# Side-chain substitutions in a nanobody against an oxaloacetate decarboxylase alpha chain

Target sequence, from the Bacteroidia oxaloacetate decarboxylase alpha chain: MEGKFFLVKGAQETPLQVGDTVKEGDVICYVEAMKTYNAIRAEFGGTVTAICVNPGDAVSEDDVLMKIG

Starting nanobody (VHH): QVQLVESGGGLVQPGGSLRLSCAASGFTSSILIMAWFRQAPGKEREGVSWLAIQSGLTTYVDSVKDRFTISRHNANNTVYLQMNMLKPEDTAIYYCAAEAVRTRDGILRRRKYWGQGTQVTVSS

Co-folded model of the target and the binder:
């Protein structure tokens, strides 16, 4: 199923930016599918090196969302 | 590693019922959707049912609505497909699928995973 990419769930969250450091388990973005905002968590710590899609963009199987180094 | 393991397929008479199970393991990040697909002889694989894991919302293809129910175990990523009022046209290989977001080599990507399939045969 197609979904939509977001950096935040609501107005009280600060969006992640290129250059930010994340830790394992941190929420790093959201994918909205079937009217459900799915929190996506970092699988390991690192630095965000790219955000490859814009908030509200449709994302499908095999689309790259983000790079973390 | 990521695994989807189906079970519960078999031979059943028209009007009968069958329950399929799909156990998902090896996912270290969010699963978005668990789904059932099927492929009948000579046909393309088609979606049957979808479950949004974090909200519990479900949807179905029209041909199985009110006969099939997708659900999940409370404590894990095991999903079920309860199939009632089975018809010969439901005969197919049923596949479990999972849509997730995973990181590999520093690349966060949306991925789709498939089980091996389980045969359901509805015949007199």
């Amino acid at each position: 199923m197609e979904g939509k990419f977001f950096l935040v769930k609501g107005a009280q969250e600060t969006p992640l930016q290129v250059g930010d450091t994340v830790k394992e388990g941190d929420v790093i973005c959201y994918v909205e599918a079937m009217k459900t905002y799915n929190a996506i968590r970092a699988e390991f710590g690192g630095t965000v090196t790219a955000i490859c899609v814009n908030p509200g963009d449709a994302v499908s199987e095999d689309d790259v969302l983000m790079k973390i180094g | 590693q990521v695994q989807l393991v189906e079970s519960g397929g078999g031979l059943v008479q028209p009007g009968g019922s069958l329950r399929l199970s799909c156990a998902a393991s090896g996912f270290t990040s969010s699963i978005l959707i668990m789904a059932w697909f099927r492929q009948a002889p000579g046909k393309e694989r088609e979606g049957v049912s979808w479950l949004a894991i974090q909200s519990g919302l479900t949807t179905y293809v029209d041909s199985v609505k009110d006969r099939f129910t997708i659900s999940r175990h409370n404590a894990n990523n095991t999903v079920y497909l309860q199939m009632n009022m089975l018809k010969p046209e439901d005969t197919a290989i049923y596949y479990c699928a999972a849509e997730a977001v995973r990181t590999r080599d520093g690349i966060l990507r949306r991925r789709k995973y498939w089980g091996q399939g389980t045969q359901v045969t509805v015949s007199s």

The site spanned several target strands and their adjoining loops. CDR1 and CDR2 of the binder lay around target M34, N38 and A39, while CDR3 reached target E43 and ran along the acidic target loop E61–D63 and the largely hydrophobic stretch after it.

All structures and outcomes described here were predicted by computation, and none was measured. Numbering is sequential along each chain and follows no antibody scheme. Residues belong to the binder unless marked as the target's. Each design was built from, and compared with, the best one so far, called the working design.

## Design 1: G106A and L108N

With G106A and L108N, the binder was predicted to fall far short of the starting design. G106 had made a backbone hydrogen bond with target I68, and L108 had nestled among target I28, I40, L65 and M66. The variant could not be placed reliably. A polar amide in that hydrophobic patch, or the loss of glycine's flexibility, could have been responsible.

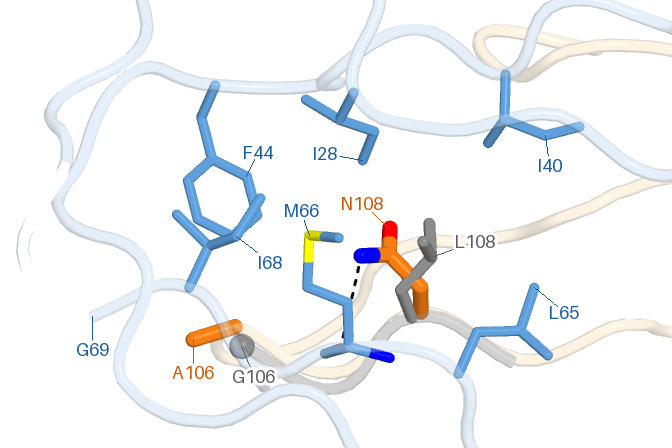
L108N and G106A near target I28, I40, L65, M66 and I68, with old side chains gray, new ones orange and target residues blue. The close-ups each come from a single predicted structure, whose polar contacts are dashed; the text follows the consensus of the predictions, so the two can differ.

## Design 2: W50Y, E99D and R111Y

The W50Y, E99D and R111Y variant was expected to bind much less strongly. W50 had covered target M1 and M34, E99 had hydrogen-bonded to the target M1 backbone, and R111 had formed a salt bridge with target D62. No dependable binding geometry emerged, so the effects of a smaller ring, a shorter acid and a lost charge could not be separated.

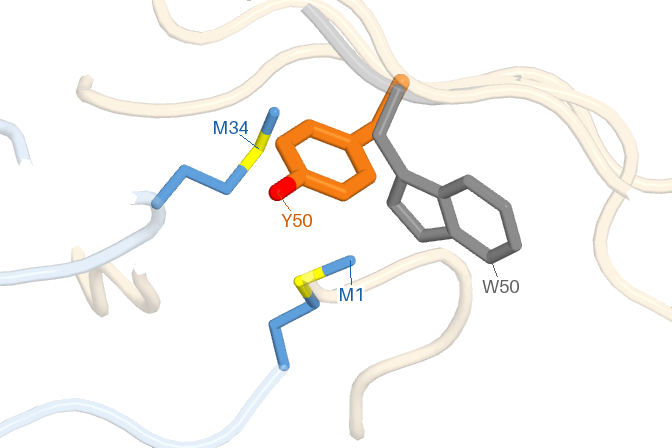
W50Y beside target M1 and M34, with the variant laid onto the earlier design's pose.

## Design 3: L108K and R109K

L108K and R109K made predicted binding far worse. R109 had rested against target D62 and V64 and hydrogen-bonded to the backbone of the former. The new complex was too uncertain to interpret, but placing a charge where L108 had met hydrophobic target residues was a plausible cost.

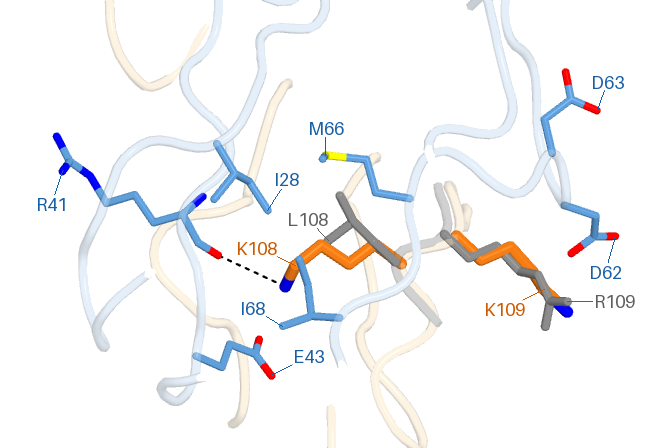
L108K and R109K with target I28, D62, D63, M66 and I68.

## Design 4: W50L, L57M and E99M

Carrying W50L, L57M and E99M, the binder greatly underperformed the working design in the predictions. L50 still met target M1 and M34, and M57 drew closer to target M34. M99 touched target M1 but lacked the glutamate's hydrogen bond. These hydrophobic contacts apparently could not replace the broad indole ring, the polar bond, or both.

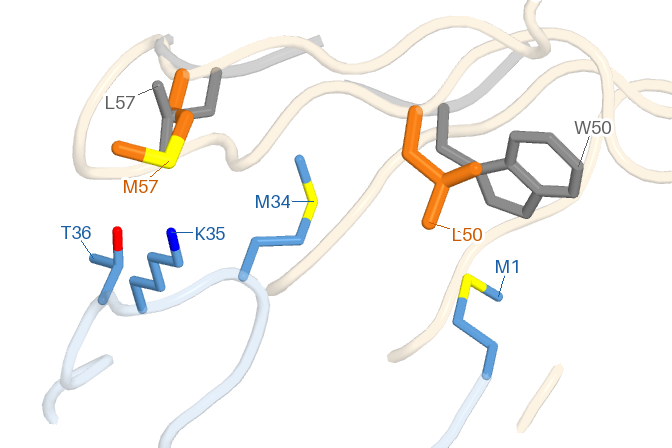
W50L and L57M with target M1, M34, K35 and T36.

## Design 5: K112H

The K112H variant was predicted to bind less strongly. Both side chains leaned against target E61, so the contacts did not explain the decline. A mostly neutral histidine may have suited this acidic surface less well than lysine.

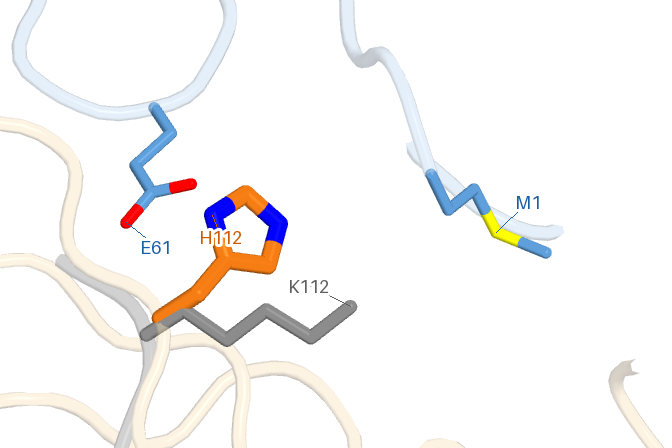
K112H near target M1 and E61.

## Design 6: R110Y

R110Y improved predicted binding and was carried into the working design. The arginine had hydrogen-bonded to the backbones of target M1 and V59. Tyrosine instead lay against target V31 and V59, keeping the backbone pairing with target D62 and D63. The ring may have suited the valines, although neighbouring contacts also shifted: L32 gained target I40, and L108 exchanged target I40 and L65 for target I68.

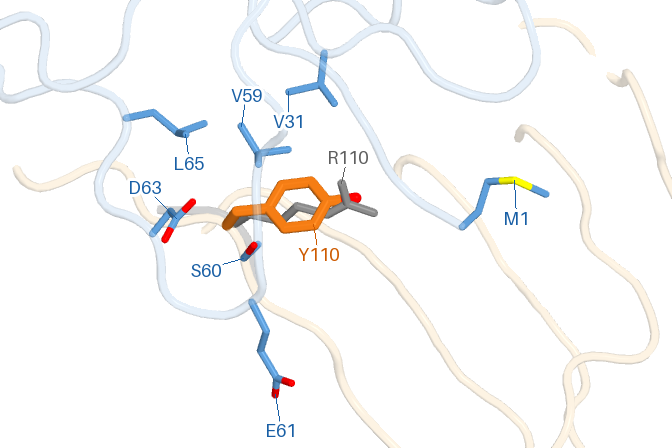
R110Y among target M1, V31, V59, S60 and D63.

## Design 7: Y110S and R111F

With Y110S and R111F, the modelled binder fell far below the working design. Serine removed the ring that had met target V31 and V59, and phenylalanine removed the charge paired with target D62. The variant had no reliable placement, and either loss could have contributed.

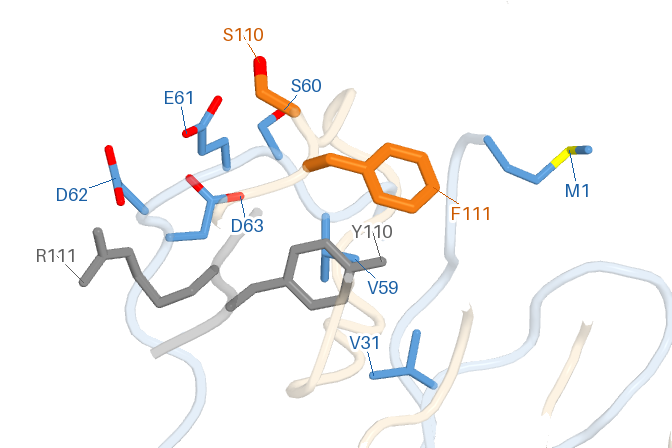
Y110S and R111F near target V31, V59 and D62, with the variant laid onto the earlier design's pose.

## Design 8: T58S and Y110F

The T58S and Y110F variant was expected to bind about as strongly, and was not adopted. Position 58 only grazed target M34 in either form. F110 lay along target V59, S60 and E61, leaving target V31 but preserving the backbone pairing. The tyrosine hydroxyl therefore seemed dispensable.

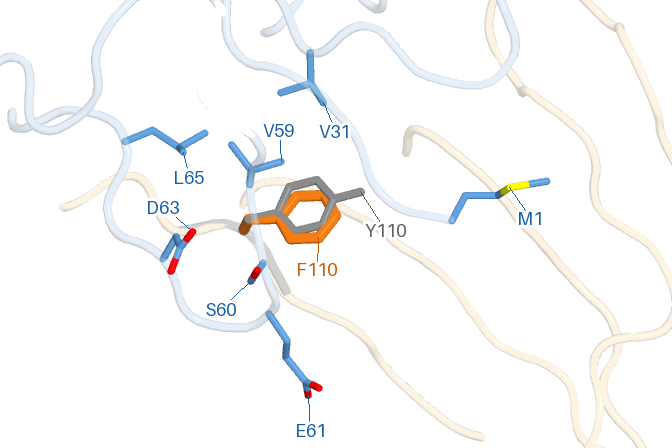
Y110F with target V31, V59, S60 and E61.

## Design 9: E99F and R109N

E99F and R109N weakened predicted binding. F99 settled against target M1, which the glutamate had by then only skimmed. The shorter N109 lost the arginine's hydrogen bond to target D62 and most of its contact with target D62 and V64. This may have outweighed the new aromatic contact, though neither substitution was tested alone.

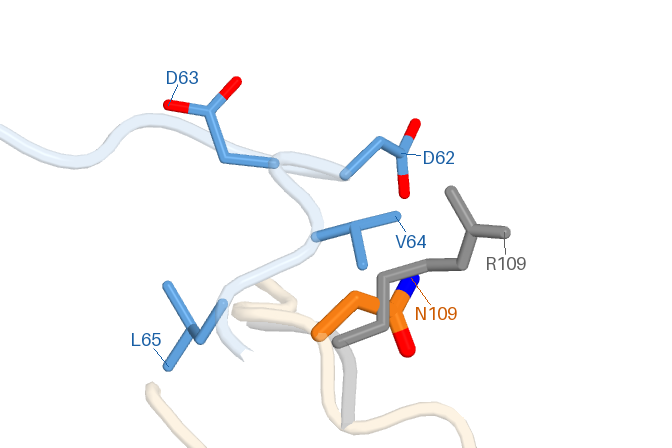
R109N beside target D62, D63, V64 and L65.

## Design 10: L32F, L57I and E99R

With L32F, L57I and E99R, the binder was predicted to outperform the working design, and all three were kept. F32 presented a larger surface to the leucine's partners, target V31, N38 and I40. I57 came against target T36 as S55 withdrew from it, and R102 formed a salt bridge with target E43. R99 merely brushed target E2, but reversing the charge may have suited this acidic target. No single substitution could be credited.

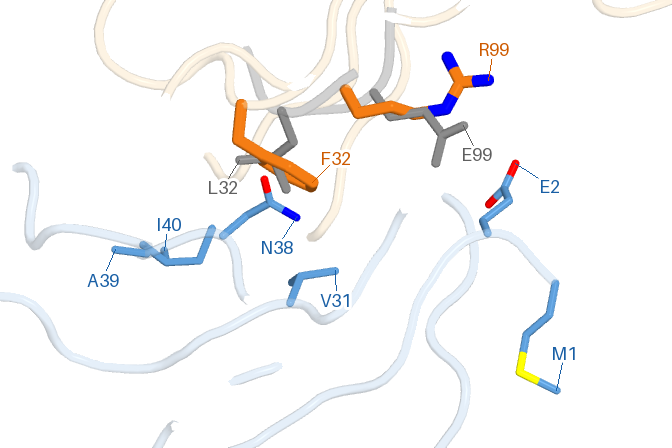
L32F and E99R with target M1, E2, V31, N38 and I40.

## Design 11: Y110W

The Y110W variant was computed to bind less strongly. In the working design, Y110 lay along target V59, S60 and E61. Tryptophan kept the backbone pairing but met target V31, V59 and L65, while F32 lost target V31. The bulkier ring may have displaced its neighbour, and a new salt bridge from R99 to target E61 did not compensate.

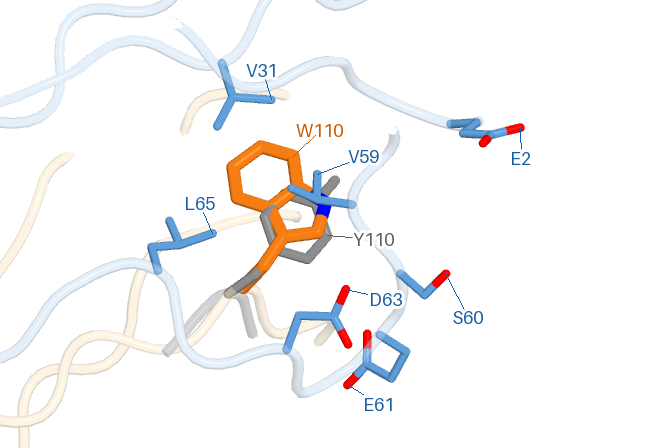
Y110W among target V31, V59, S60, E61 and L65.

## Design 12: S55R, I57P and R99F

S55R, I57P and R99F made modelled binding worse. S55 and I57 had bordered target T36, whereas neither replacement held a lasting contact. F99 engaged target M1 and M34, but A52 lost target M34 and K112 lost a salt bridge with target E2. A loosened CDR2 or the missing charge at position 99 could have accounted for the decline.

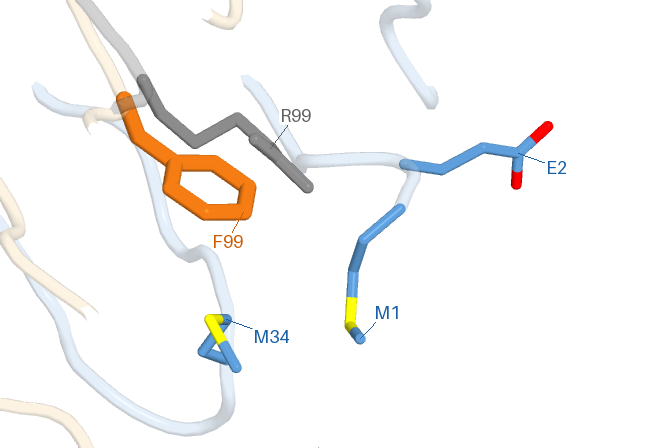
R99F near target M1, E2 and M34.

## Design 13: Q54L and R102Y

Bearing Q54L and R102Y, the binder trailed the working design by a wide predicted margin. Q54 had lain against target N38 and hydrogen-bonded to the target A39 backbone, a bond that leucine's side chain could not make. Y102 gave up the salt bridge with target E43, and T103 also lost its hydrogen bonds there. This edge of the site appeared to need polar partners.

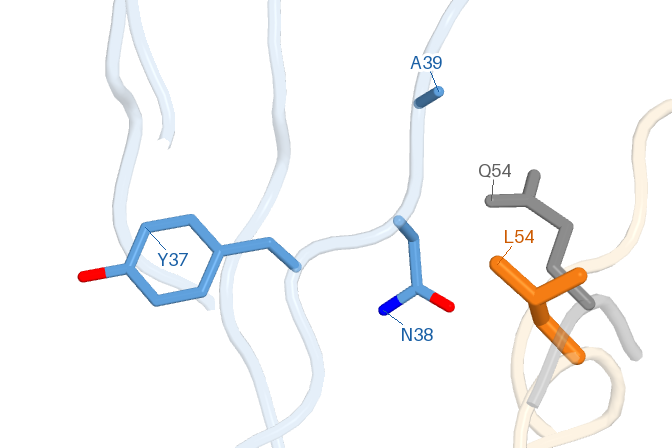
Q54L beside target Y37, N38 and A39.

## Design 14: W50I

The W50I variant was predicted to bind far less strongly. Isoleucine touched target M1 and A33 as well as the tryptophan's partner, target M34, but binder I33 and A52 both lost that methionine. This isolated substitution suggested that the large indole organized the surface around target M34 in a way a small branched side chain could not.

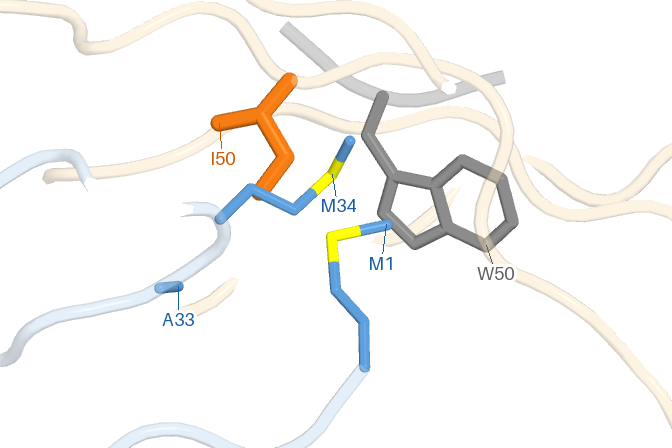
W50I with target M1, A33 and M34.

## Design 15: L51F and Y110R

L51F and Y110R left predicted binding about the same and were not retained. Position 51 stayed at the fringe of target M34. R110 kept the tyrosine's contacts with target V59 through D63 and added a hydrogen bond to the target V59 backbone. The earlier advantage of tyrosine may thus have depended on the surrounding sequence.

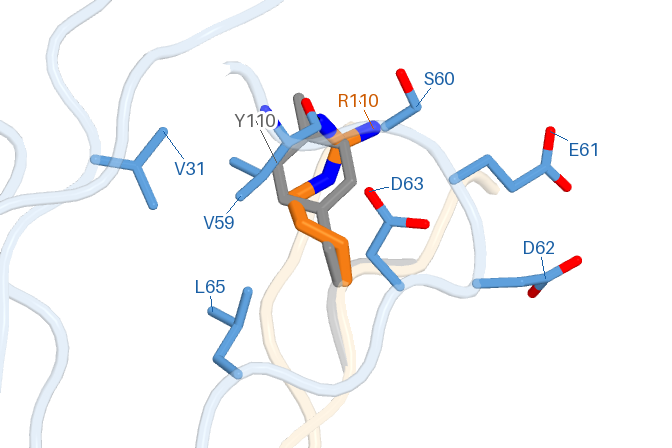
Y110R along target V59, S60, E61, D62 and D63.

## Design 16: S30A, S55Y and Y110P

With S30A, S55Y and Y110P, the binder was computed to perform like the working design, which stayed unchanged. A30 lost a marginal contact with target E43, and Y55 met target T36 more fully than serine had. P110 sat against target S60 and L65 and kept the backbone bond to target D62 but not to target D63, consistent with proline's missing amide hydrogen. Gains and losses may have cancelled.

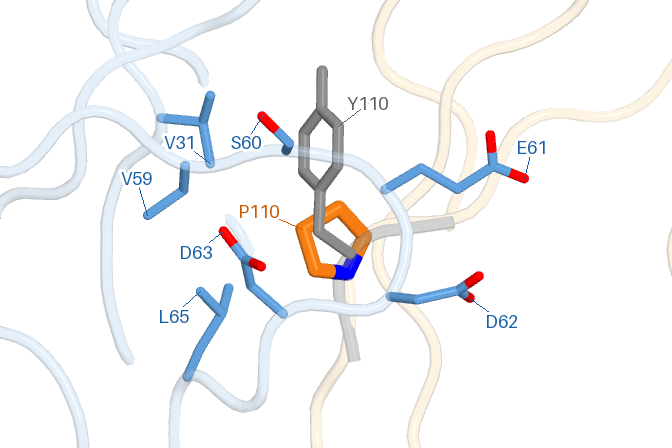
Y110P near target S60, D62, D63 and L65.

## Design 17: T59Q and R104E

The T59Q and R104E variant was expected to bind more strongly and became the working design. Q59 rested on target M34 as threonine had, and position 104 made no lasting contact in either form. R109 gained contact with target D62, while T103 lost a hydrogen bond to target E43. These changes did not clearly explain the improvement.

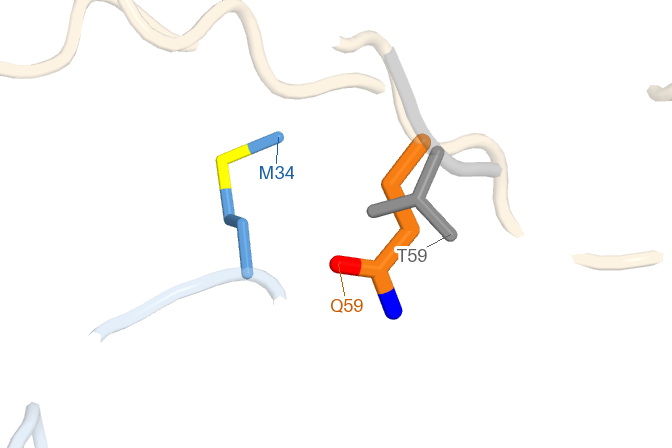
T59Q beside target M34.

## Design 18: F32A, W50L and R99S

F32A, W50L and R99S sharply reduced predicted binding. A32 lost the ring's close contact with target V31 and N38, and S99 lost the arginine's hydrogen bond to the target E2 backbone. L50 still reached target M34, but I33 and A52 no longer did. The resemblance to W50I suggested that removing tryptophan contributed.

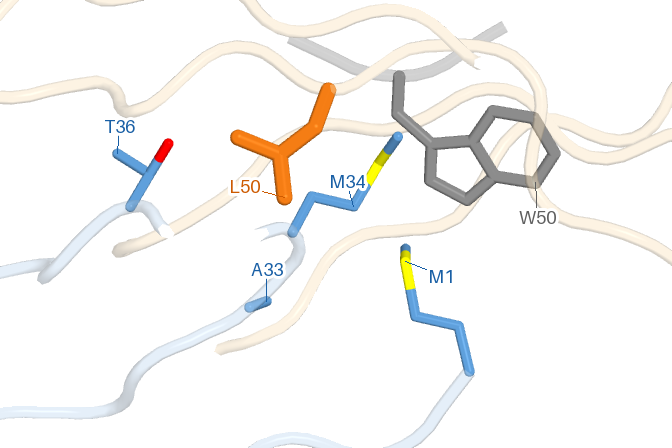
W50L with target M1, A33, M34 and T36.

## Design 19: I57V

With I57V, the binder roughly matched the working design in the predictions, and the substitution was not kept. Isoleucine had only skirted target M34 and T36, whereas valine rested against target M34. This peripheral position seemed to accept either branched side chain.

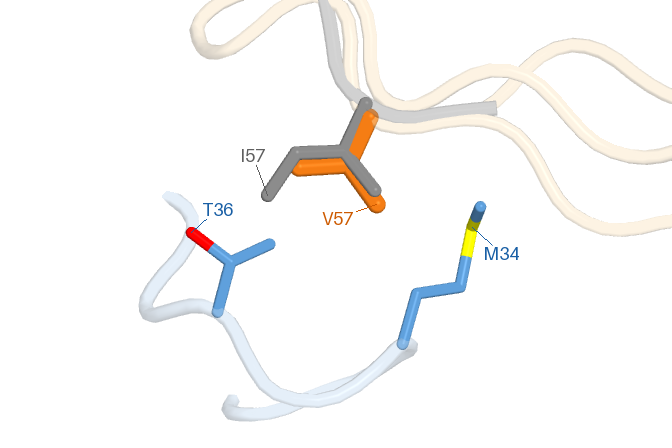
I57V near target M34 and T36.

## The final design and what the target favored

Design 17 was the best overall and was predicted to bind far better than the start, with a confidently modelled interface. It carried L32F, L57I, T59Q, E99R, R104E and R110Y.

Final sequence: QVQLVESGGGLVQPGGSLRLSCAASGFTSSIFIMAWFRQAPGKEREGVSWLAIQSGITQYVDSVKDRFTISRHNANNTVYLQMNMLKPEDTAIYYCAARAVRTEDGILRYRKYWGQGTQVTVSS

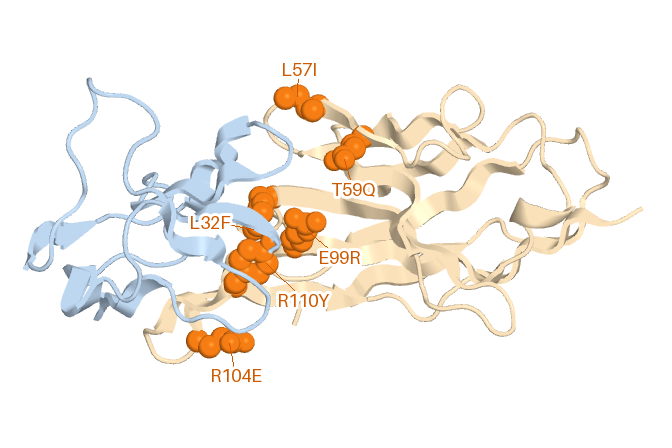
The whole final complex, with the target pale blue, the binder pale orange and side chains that differ from the start as orange spheres.

The predictions favored a CDR3 whose backbone paired with the target between D62 and I68, with glycine at 106 and a hydrophobic leucine at 108. They also favored positive side chains at 102, 109, 111 and 112, facing target E43, D62, E61 and E2. Tyrosine served well at 110, although phenylalanine, arginine and proline gave similar results alongside other substitutions.

Around target M34, the clearest preference was for tryptophan at 50, supported by I33 and A52. The best design also placed a large hydrophobic residue at 32 against target V31 and N38, a hydrogen-bonding glutamine at 54 beside target A39, and arginine at 99 near target E2. Positions 57 and 58 tolerated conservative changes.

Single substitutions argued against isoleucine at 50, tryptophan at 110 and histidine at 112. With less certainty, because the changes came in combination, the predictions also disfavored other smaller residues at 50, polar or charged residues at 108, and the loss of the polar contacts made by Q54, R102, R109 and R111.